The target was the bacterial small ribosomal subunit protein bS20.

Target sequence: MANHASAIKRHKQSEKRRERNTSVKSTVRTAVKKVKDAVAAGKADEAKTSLSNAVSELGKAASKGVIHRNNASRKAARLSKLVNEKAK

Starting antibody Fv, numbered sequentially along each chain: VH: EVQLVESGGGLVRPGRSLRLSCTVSGFTFSDYEMSWVRQAPGKGLEWISFIEITALGGTKEYAASVKGRFTISRDDSKNIAYLQMNSLKTEDTAVYYCTRHNNDPSLSFLSDPMDVWGQGTTVTVSS VL: DIQMTQSPSSLSASVGDRVTITCRTSQDVNDSVAWYQQKPGKAPKLLIFDGDTLQTGVPSRFSGSGSGTVFTLTISSLQPEDFAAYYCQQIYSTPYTFGQGTRLEIK

Structure prediction before any mutation:
């Protein structure tokens, strides 16, 4: 009986984590796409604004434990370099 | 074309040193973290070292099996990563691969997988 | 260090079979799991990353699933070129440990 209840609890927690991870993935990907689109279009001000949002979403993903903090920092740095080199 | 080519392997006696090189082409090397992975004969893969991009401080990490004996480094101007291997032991006998971590946020959201590998260079440590 | 335990260590199967390989982690790695294929004498090749995402150029018969501490690699219909060694790896935090590998052999 305890093993059955524990299995149900673990399944519910796993399903909840999967839903959160999917939502966080989608949010970050959308934010990153906006930066890349603005850079490709030569819209420097939009690229800078979108970059700030993308960095924030990466930081939120790290805070939620979806991505390791060091990974979030590296991704943010690469995206910042793209904007700084291309949006000039 | 993206390419990693390892060199510097050979036969050495225990206690000696070797330096492996990983020559990189086809991408902007300074934008990518690198690792060394080894495989002893008939055995599985063992991650042994990592180096971060210089822009973020160039932090180096090592597996316990090699820490204190091996040093990873990079020269971004030459597109070369290095593995200095000191105080070699017979258990260091392996094929050594360099590998690139893919860190594009749009492709590798949760982690930075090892997406490009060299063909490896063989190090044999024996008396 | 995060331990990665693969099962089975070896597996015999026929062309057309569905195969599942399991990787258990000693702690939650936030789905930061990759799968690699290695043919004899060749470098490993990335198949799956982030637990469930197919690497570009990898055939769709390969899929990954799992979360938390249990991850699976599935090959839906084995082809002759799929007989190889397979490794899982966590890339959440250093040391970026591999599983011990699974040898998939032709029956």

All structures and binding outcomes described here came from a prediction model, and none was measured.

## Step 1: Heavy-chain 106 and 112

Heavy-chain Ser106Gly/Asp112Ser, in CDR-H3, was predicted to be deleterious. In the starting design, the first incumbent, Ser106 hydrogen-bonded to target Lys36, and Asp112 formed salt bridges with target Arg74 and Lys75. The variant had no reliable docked structure. Removing an acid from this basic patch may have hurt, but the two replacements were not tested separately.

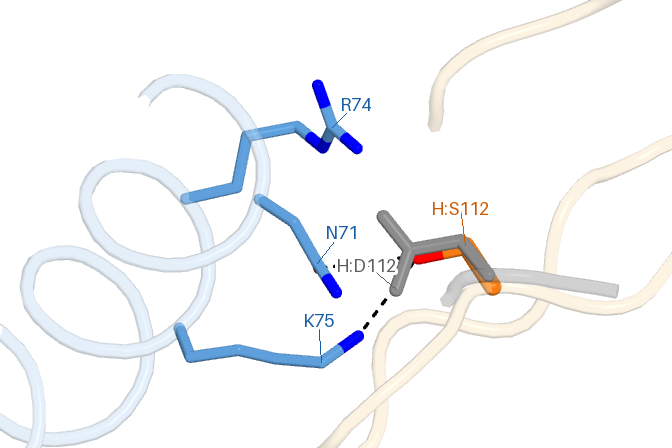
Heavy-chain Asp112Ser near target Asn71, Arg74 and Lys75, with the old side chain gray, the new one orange and target residues blue. Here and below, any dashes link polar atoms that lie close in one sampled model; the discussion ignores those that don't recur across predictions.

## Step 2: Light-chain 28 and 30

Light-chain Asp28Lys/Asn30Ile, in CDR-L1, made binding far less likely, by the model. Asp28 had paired with target Arg17, and Asn30 had hydrogen-bonded to the backbone of target Gly65. Again the model could not place the antibody with confidence. Lysine would be expected to repel arginine, and isoleucine's side chain cannot hydrogen-bond, so either could have contributed.

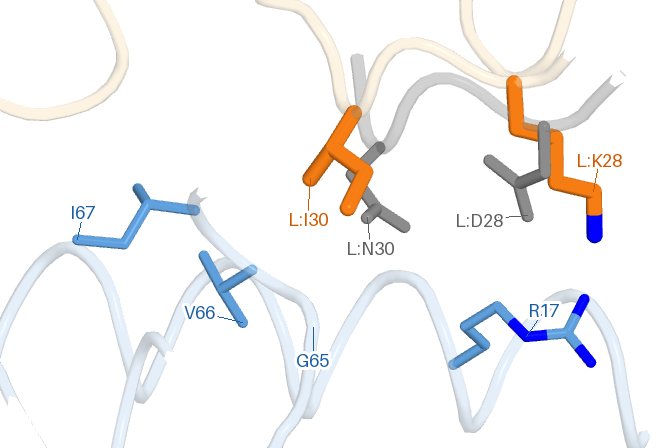
Light-chain Asp28Lys/Asn30Ile near target Arg17, Gly65, Val66 and Ile67.

## Step 3: Heavy-chain 103

Heavy-chain Asn103His, in CDR-H3, was predicted to be neutral. Asparagine had hydrogen-bonded to target Arg78, whereas histidine lay against it. The antibody shifted, and Arg78 traded a hydrogen bond from heavy-chain Tyr32 for a salt bridge with heavy-chain Glu33. These exchanges apparently balanced out, and the incumbent stayed.

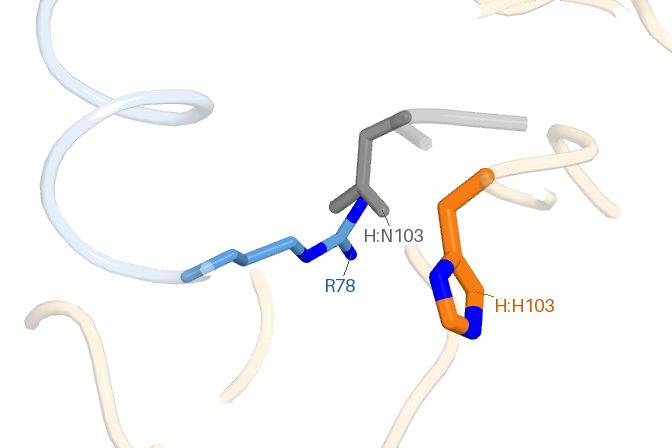
Heavy-chain Asn103His beside target Arg78.

## Step 4: Light-chain 93

The model found light-chain Ser93Asn, in CDR-L3, neutral as well. Serine had no consistent partner, while the longer asparagine touched and hydrogen-bonded to target His68. Heavy-chain contacts with target Arg78 also rearranged, so the new bond was only one change among several. The replacement was not kept.

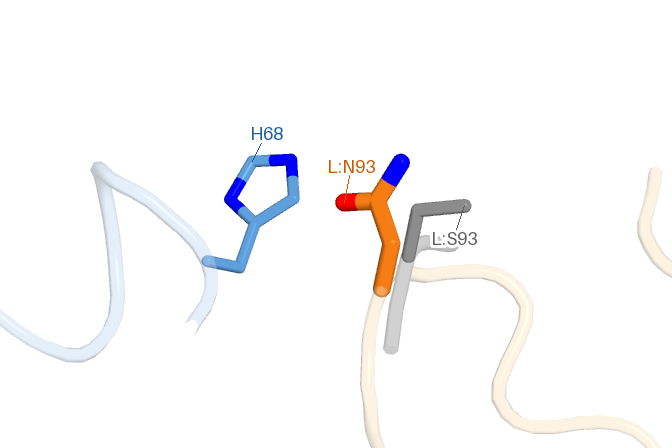
Light-chain Ser93Asn beside target His68.

## Step 5: Heavy-chain 109

Heavy-chain Phe109Met, in CDR-H3, left the predicted likelihood of binding about unchanged. The ring had rested against target Val24, Lys25, Val28, Ala61 and Val66, while methionine only grazed target Lys75. New packing by heavy-chain Pro105 and Leu110 may have compensated, though the contacts do not fully explain the tolerance. Phenylalanine stayed.

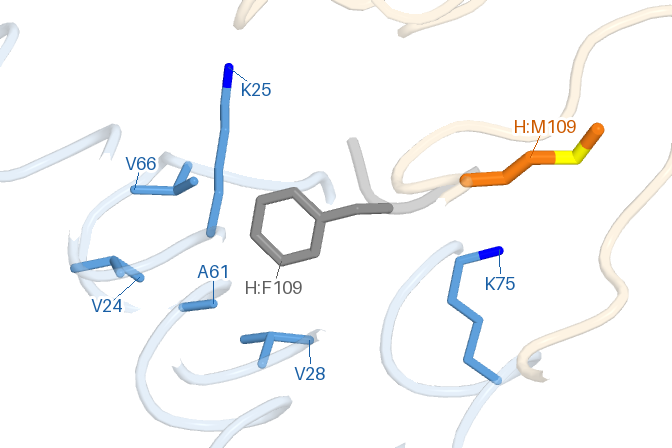
Heavy-chain Phe109Met with target Val24, Lys25, Val28, Ala61, Val66 and Lys75.

## Step 6: Heavy-chain 105 and light-chain 94

Heavy-chain Pro105Leu/light-chain Thr94Asp was predicted to be beneficial and became the incumbent. In CDR-H3, leucine kept proline's contacts with target Val32 and Lys75 and also reached target Leu79. Position 94, in CDR-L3, had no stable partner before or after. Leucine plausibly covered more hydrophobic surface, and aspartate added negative charge toward a basic target, but neither can be credited alone.

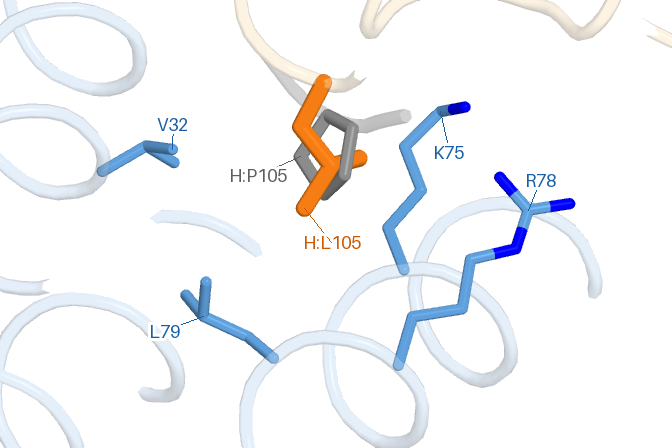
Heavy-chain Pro105Leu among target Val32, Lys75, Arg78 and Leu79.

## Step 7: Light-chain 93

Light-chain Ser93Thr made the antibody neither more nor less likely to bind, by the model. Serine now touched target His68, and threonine kept that contact and added a hydrogen bond. As with asparagine, bonding to this histidine brought no evident advantage, so serine remained.

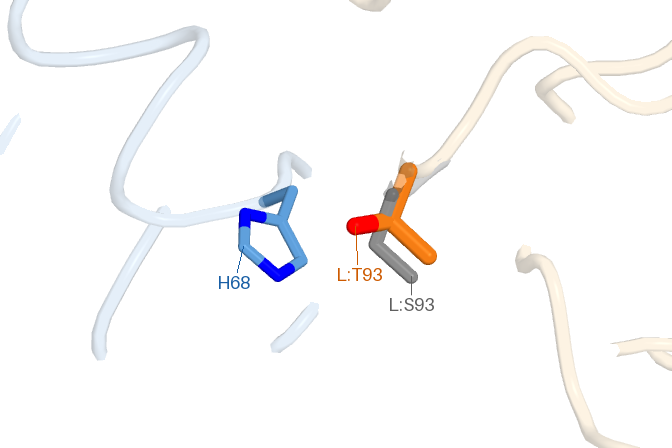
Light-chain Ser93Thr beside target His68.

## Step 8: Heavy-chain 33

For heavy-chain Glu33Gln, in CDR-H1, the prediction was neutral. Glutamate's salt bridge with target Arg78 gave way to glutamine packing against target Arg74. Heavy-chain Glu52, Leu56 and Asn103 gained contacts with these arginines, perhaps offsetting the lost charge. The incumbent was unchanged.

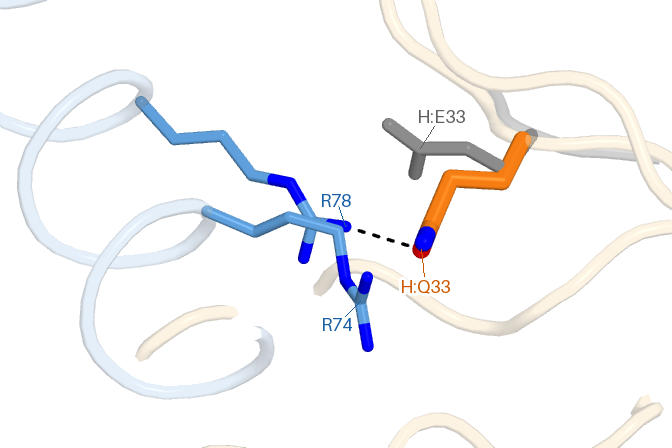
Heavy-chain Glu33Gln near target Arg74 and Arg78.

## Step 9: Heavy-chain 56

Heavy-chain Leu56Ala, in CDR-H2, made binding more likely, by the model, and was carried forward. Leucine had leaned on target Ala77, which alanine scarcely reached. However, heavy-chain Glu52 gained packing with target Arg74, and heavy-chain Ile53 and Asn103 with target Arg78. The smaller side chain may have let the loops settle closer to this helix.

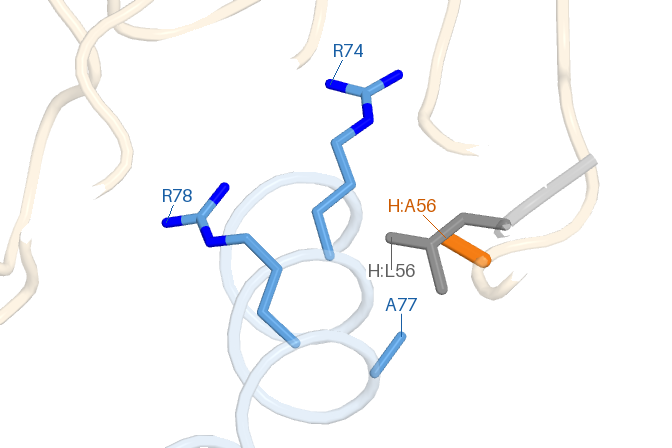
Heavy-chain Leu56Ala near target Arg74, Ala77 and Arg78.

## Step 10: Heavy-chain 104

Heavy-chain Asp104Ser, in CDR-H3, was predicted to be deleterious and was dropped. Aspartate had formed a salt bridge with target Lys36, and the short, uncharged serine found no lasting partner. Heavy-chain Phe109 also lost contact with target Lys25 and Arg29, suggesting that the acid helped position the loop in this incumbent.

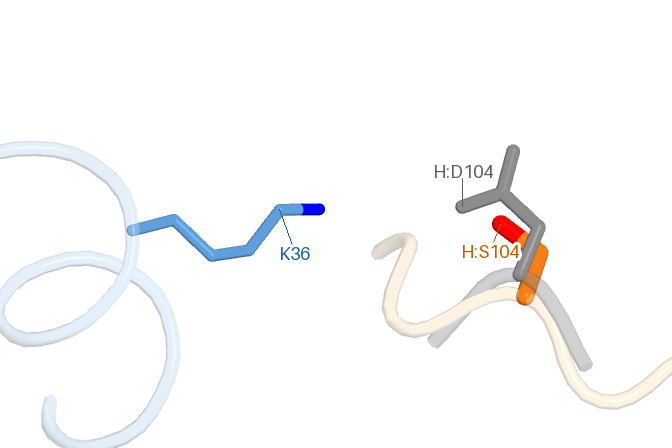
Heavy-chain Asp104Ser near target Lys36.

## Step 11: Heavy-chain 113

Heavy-chain Pro113Ala, in CDR-H3, was beneficial in the prediction and gave a new incumbent. Neither residue had a steady contact with the target, yet the loop's interactions changed. Heavy-chain Asn102 and Asn103 gained hydrogen bonds to target Lys75, and Asn103 another to target Arg78. Heavy-chain Leu105 left target Val32 and Lys75, and the bridge from heavy-chain Asp104 to target Lys36 disappeared, so that bridge was not needed in every arrangement. Proline restricts the backbone, and removing it probably allowed a better-fitting loop shape.

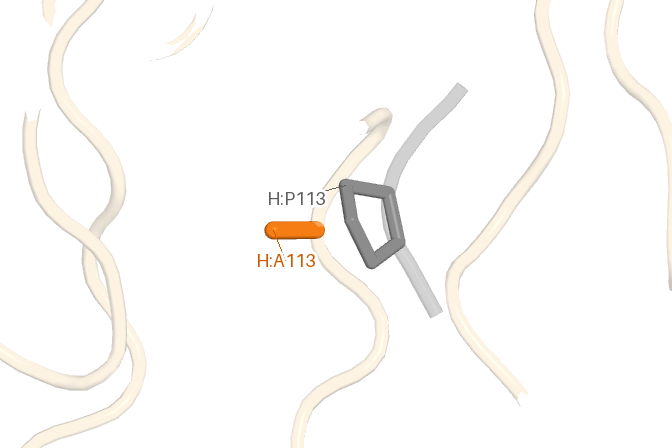
Heavy-chain Pro113Ala, with no target residue close enough to be drawn.

## Step 12: Light-chain 31 and 32

With light-chain Asp31Phe/Ser32Phe, in CDR-L1, the antibody was less likely to bind, by the model. Asp31 had formed a salt bridge with target Lys25, against which Phe31 merely packed. Ser32 had brushed target Val66, whereas Phe32 contacted target Ile67. Heavy-chain Asn102 and Asn103 lost their hydrogen bonds to target Lys75. The added packing apparently could not repay the lost polar contacts, and the pair was discarded.

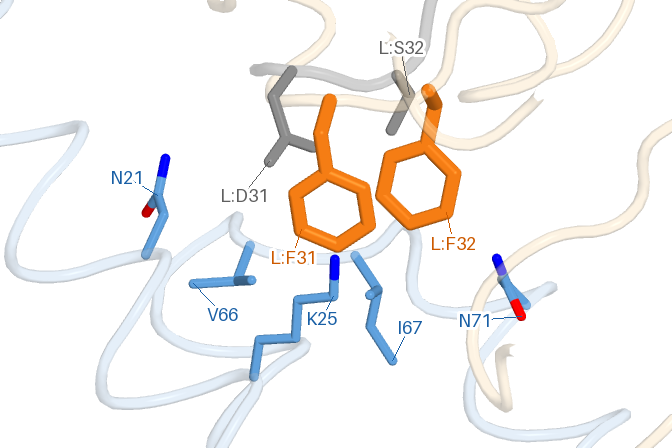
Light-chain Asp31Phe/Ser32Phe near target Asn21, Lys25, Val66, Ile67 and Asn71.

## Step 13: Heavy-chain 109

Heavy-chain Phe109Asn was predicted to be strongly deleterious and was rejected. By now the ring occupied a different site than in step 5, among target Val32, Lys75, Arg78 and Leu79, and the residue made a backbone hydrogen bond with Lys75. Asparagine kept only a glancing contact with that lysine. It was probably too small and polar for a surface formed by hydrophobic residues and the aliphatic stems of basic ones.

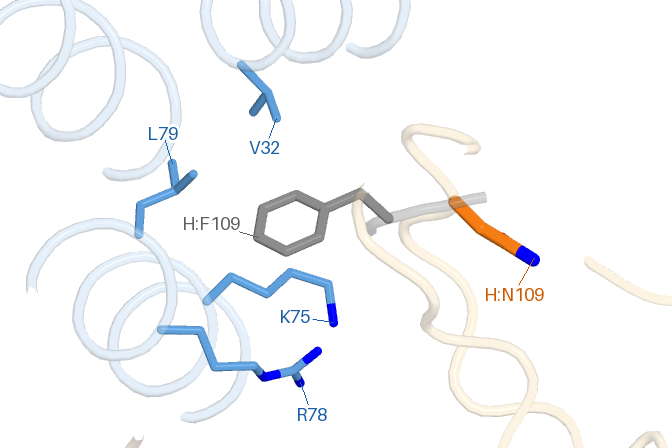
Heavy-chain Phe109Asn among target Val32, Lys75, Arg78 and Leu79.

## Step 14: Light-chain 31

Light-chain Asp31Phe alone made binding far less likely, by the model, and the incumbent stood. The ring touched target Asn21, Lys25 and Val66, but the salt bridge with Lys25 was gone, as were the hydrogen bonds from heavy-chain Asn102 and Asn103 to target Lys75. This replacement was therefore sufficient to do harm, probably through the lost charge pairing or its bulk. Ser32Phe seems to have softened the damage in step 12.

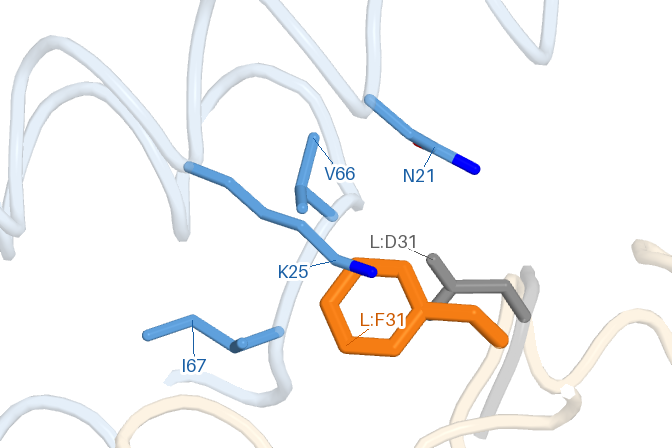
Light-chain Asp31Phe near target Asn21, Lys25, Val66 and Ile67.

## Step 15: Heavy-chain 103

The predicted effect of heavy-chain Asn103Gly was neutral. Asparagine had hydrogen-bonded to target Lys75 and Arg78 and packed against the latter, which glycine hardly touched. New salt bridges from heavy-chain Glu33 and Asp112 to target Arg74 may have compensated. Asparagine was retained, although the histidine and glycine results both suggested a tolerant position.

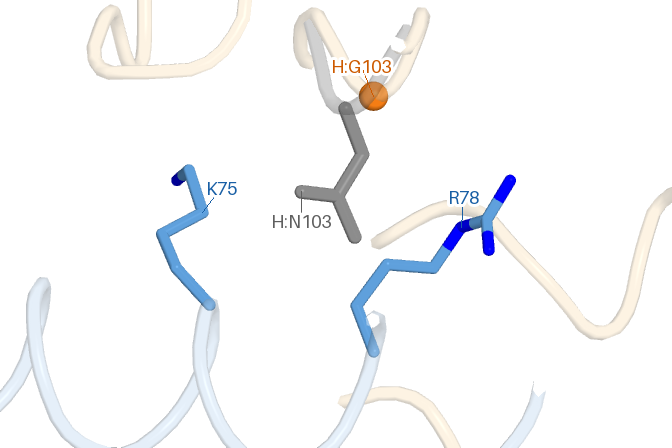
Heavy-chain Asn103Gly near target Lys75 and Arg78.

## Step 16: Heavy-chain 109

The model judged heavy-chain Phe109Pro strongly deleterious. Proline abandoned the ring's site at target Val32, Lys75, Arg78 and Leu79 and rested against target Lys25 and Val28. The backbone hydrogen bond to Lys75 was lost too. Proline is compact and constrains the loop, and either property could have hurt. Only the large, hydrophobic methionine had been tolerated here, and that was in an earlier arrangement.

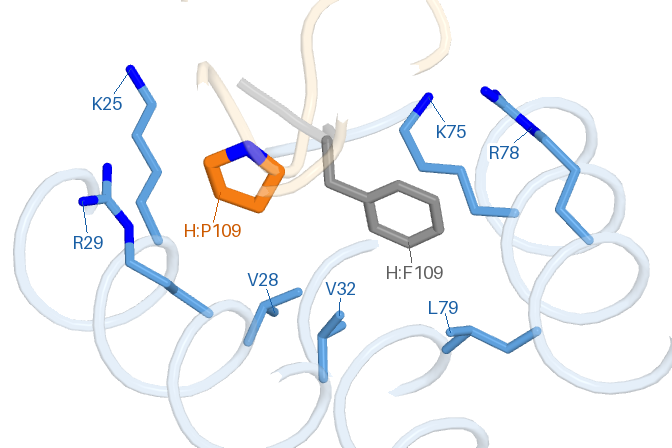
Heavy-chain Phe109Pro with target Lys25, Val28, Val32, Lys75, Arg78 and Leu79.

## What the predictions favor

The best design was the incumbent from step 11, carrying heavy-chain Leu56Ala/Pro105Leu/Pro113Ala and light-chain Thr94Asp. By the model, it was far more likely to bind than the start, and its interface was predicted with confidence.

Final sequence: VH: EVQLVESGGGLVRPGRSLRLSCTVSGFTFSDYEMSWVRQAPGKGLEWISFIEITAAGGTKEYAASVKGRFTISRDDSKNIAYLQMNSLKTEDTAVYYCTRHNNDLSLSFLSDAMDVWGQGTTVTVSS VL: DIQMTQSPSSLSASVGDRVTITCRTSQDVNDSVAWYQQKPGKAPKLLIFDGDTLQTGVPSRFSGSGSGTVFTLTISSLQPEDFAAYYCQQIYSDPYTFGQGTRLEIK

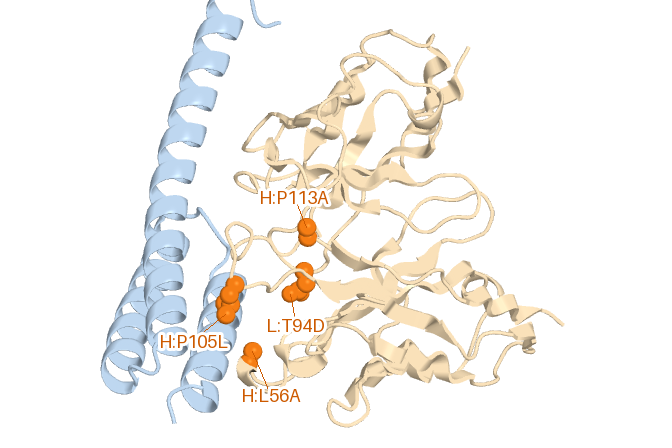
The final complex, with the target pale blue, the binder pale orange and side chains that differ from the start as orange spheres.

The predictions favored acids facing the target's basic residues. Light-chain Asp31 and Asp50 paired with target Lys25, and light-chain Asp28 with target Arg17. Heavy-chain Glu52 and light-chain Asp94 met target Arg74, heavy-chain Asp112 met target Lys75, and heavy-chain Asp31 met target Arg78 and Lys81. Many of these were never varied alone, and the acid at heavy-chain 33 was dispensable when tested.

They also favored large hydrophobic side chains in CDR-H3, with heavy-chain Leu105 and Phe109 covering the surface around target Arg78 and Leu79, and heavy-chain Leu110 against target Val28 and Ile67. Alanine was preferred to leucine at heavy-chain 56 and to proline at heavy-chain 113, while heavy-chain 103 and light-chain 93 were permissive.

The changes to avoid, by the model, were asparagine or proline at heavy-chain 109, phenylalanine at light-chain 31, serine at heavy-chain 104, and the paired replacements that removed heavy-chain Asp112 or light-chain Asp28.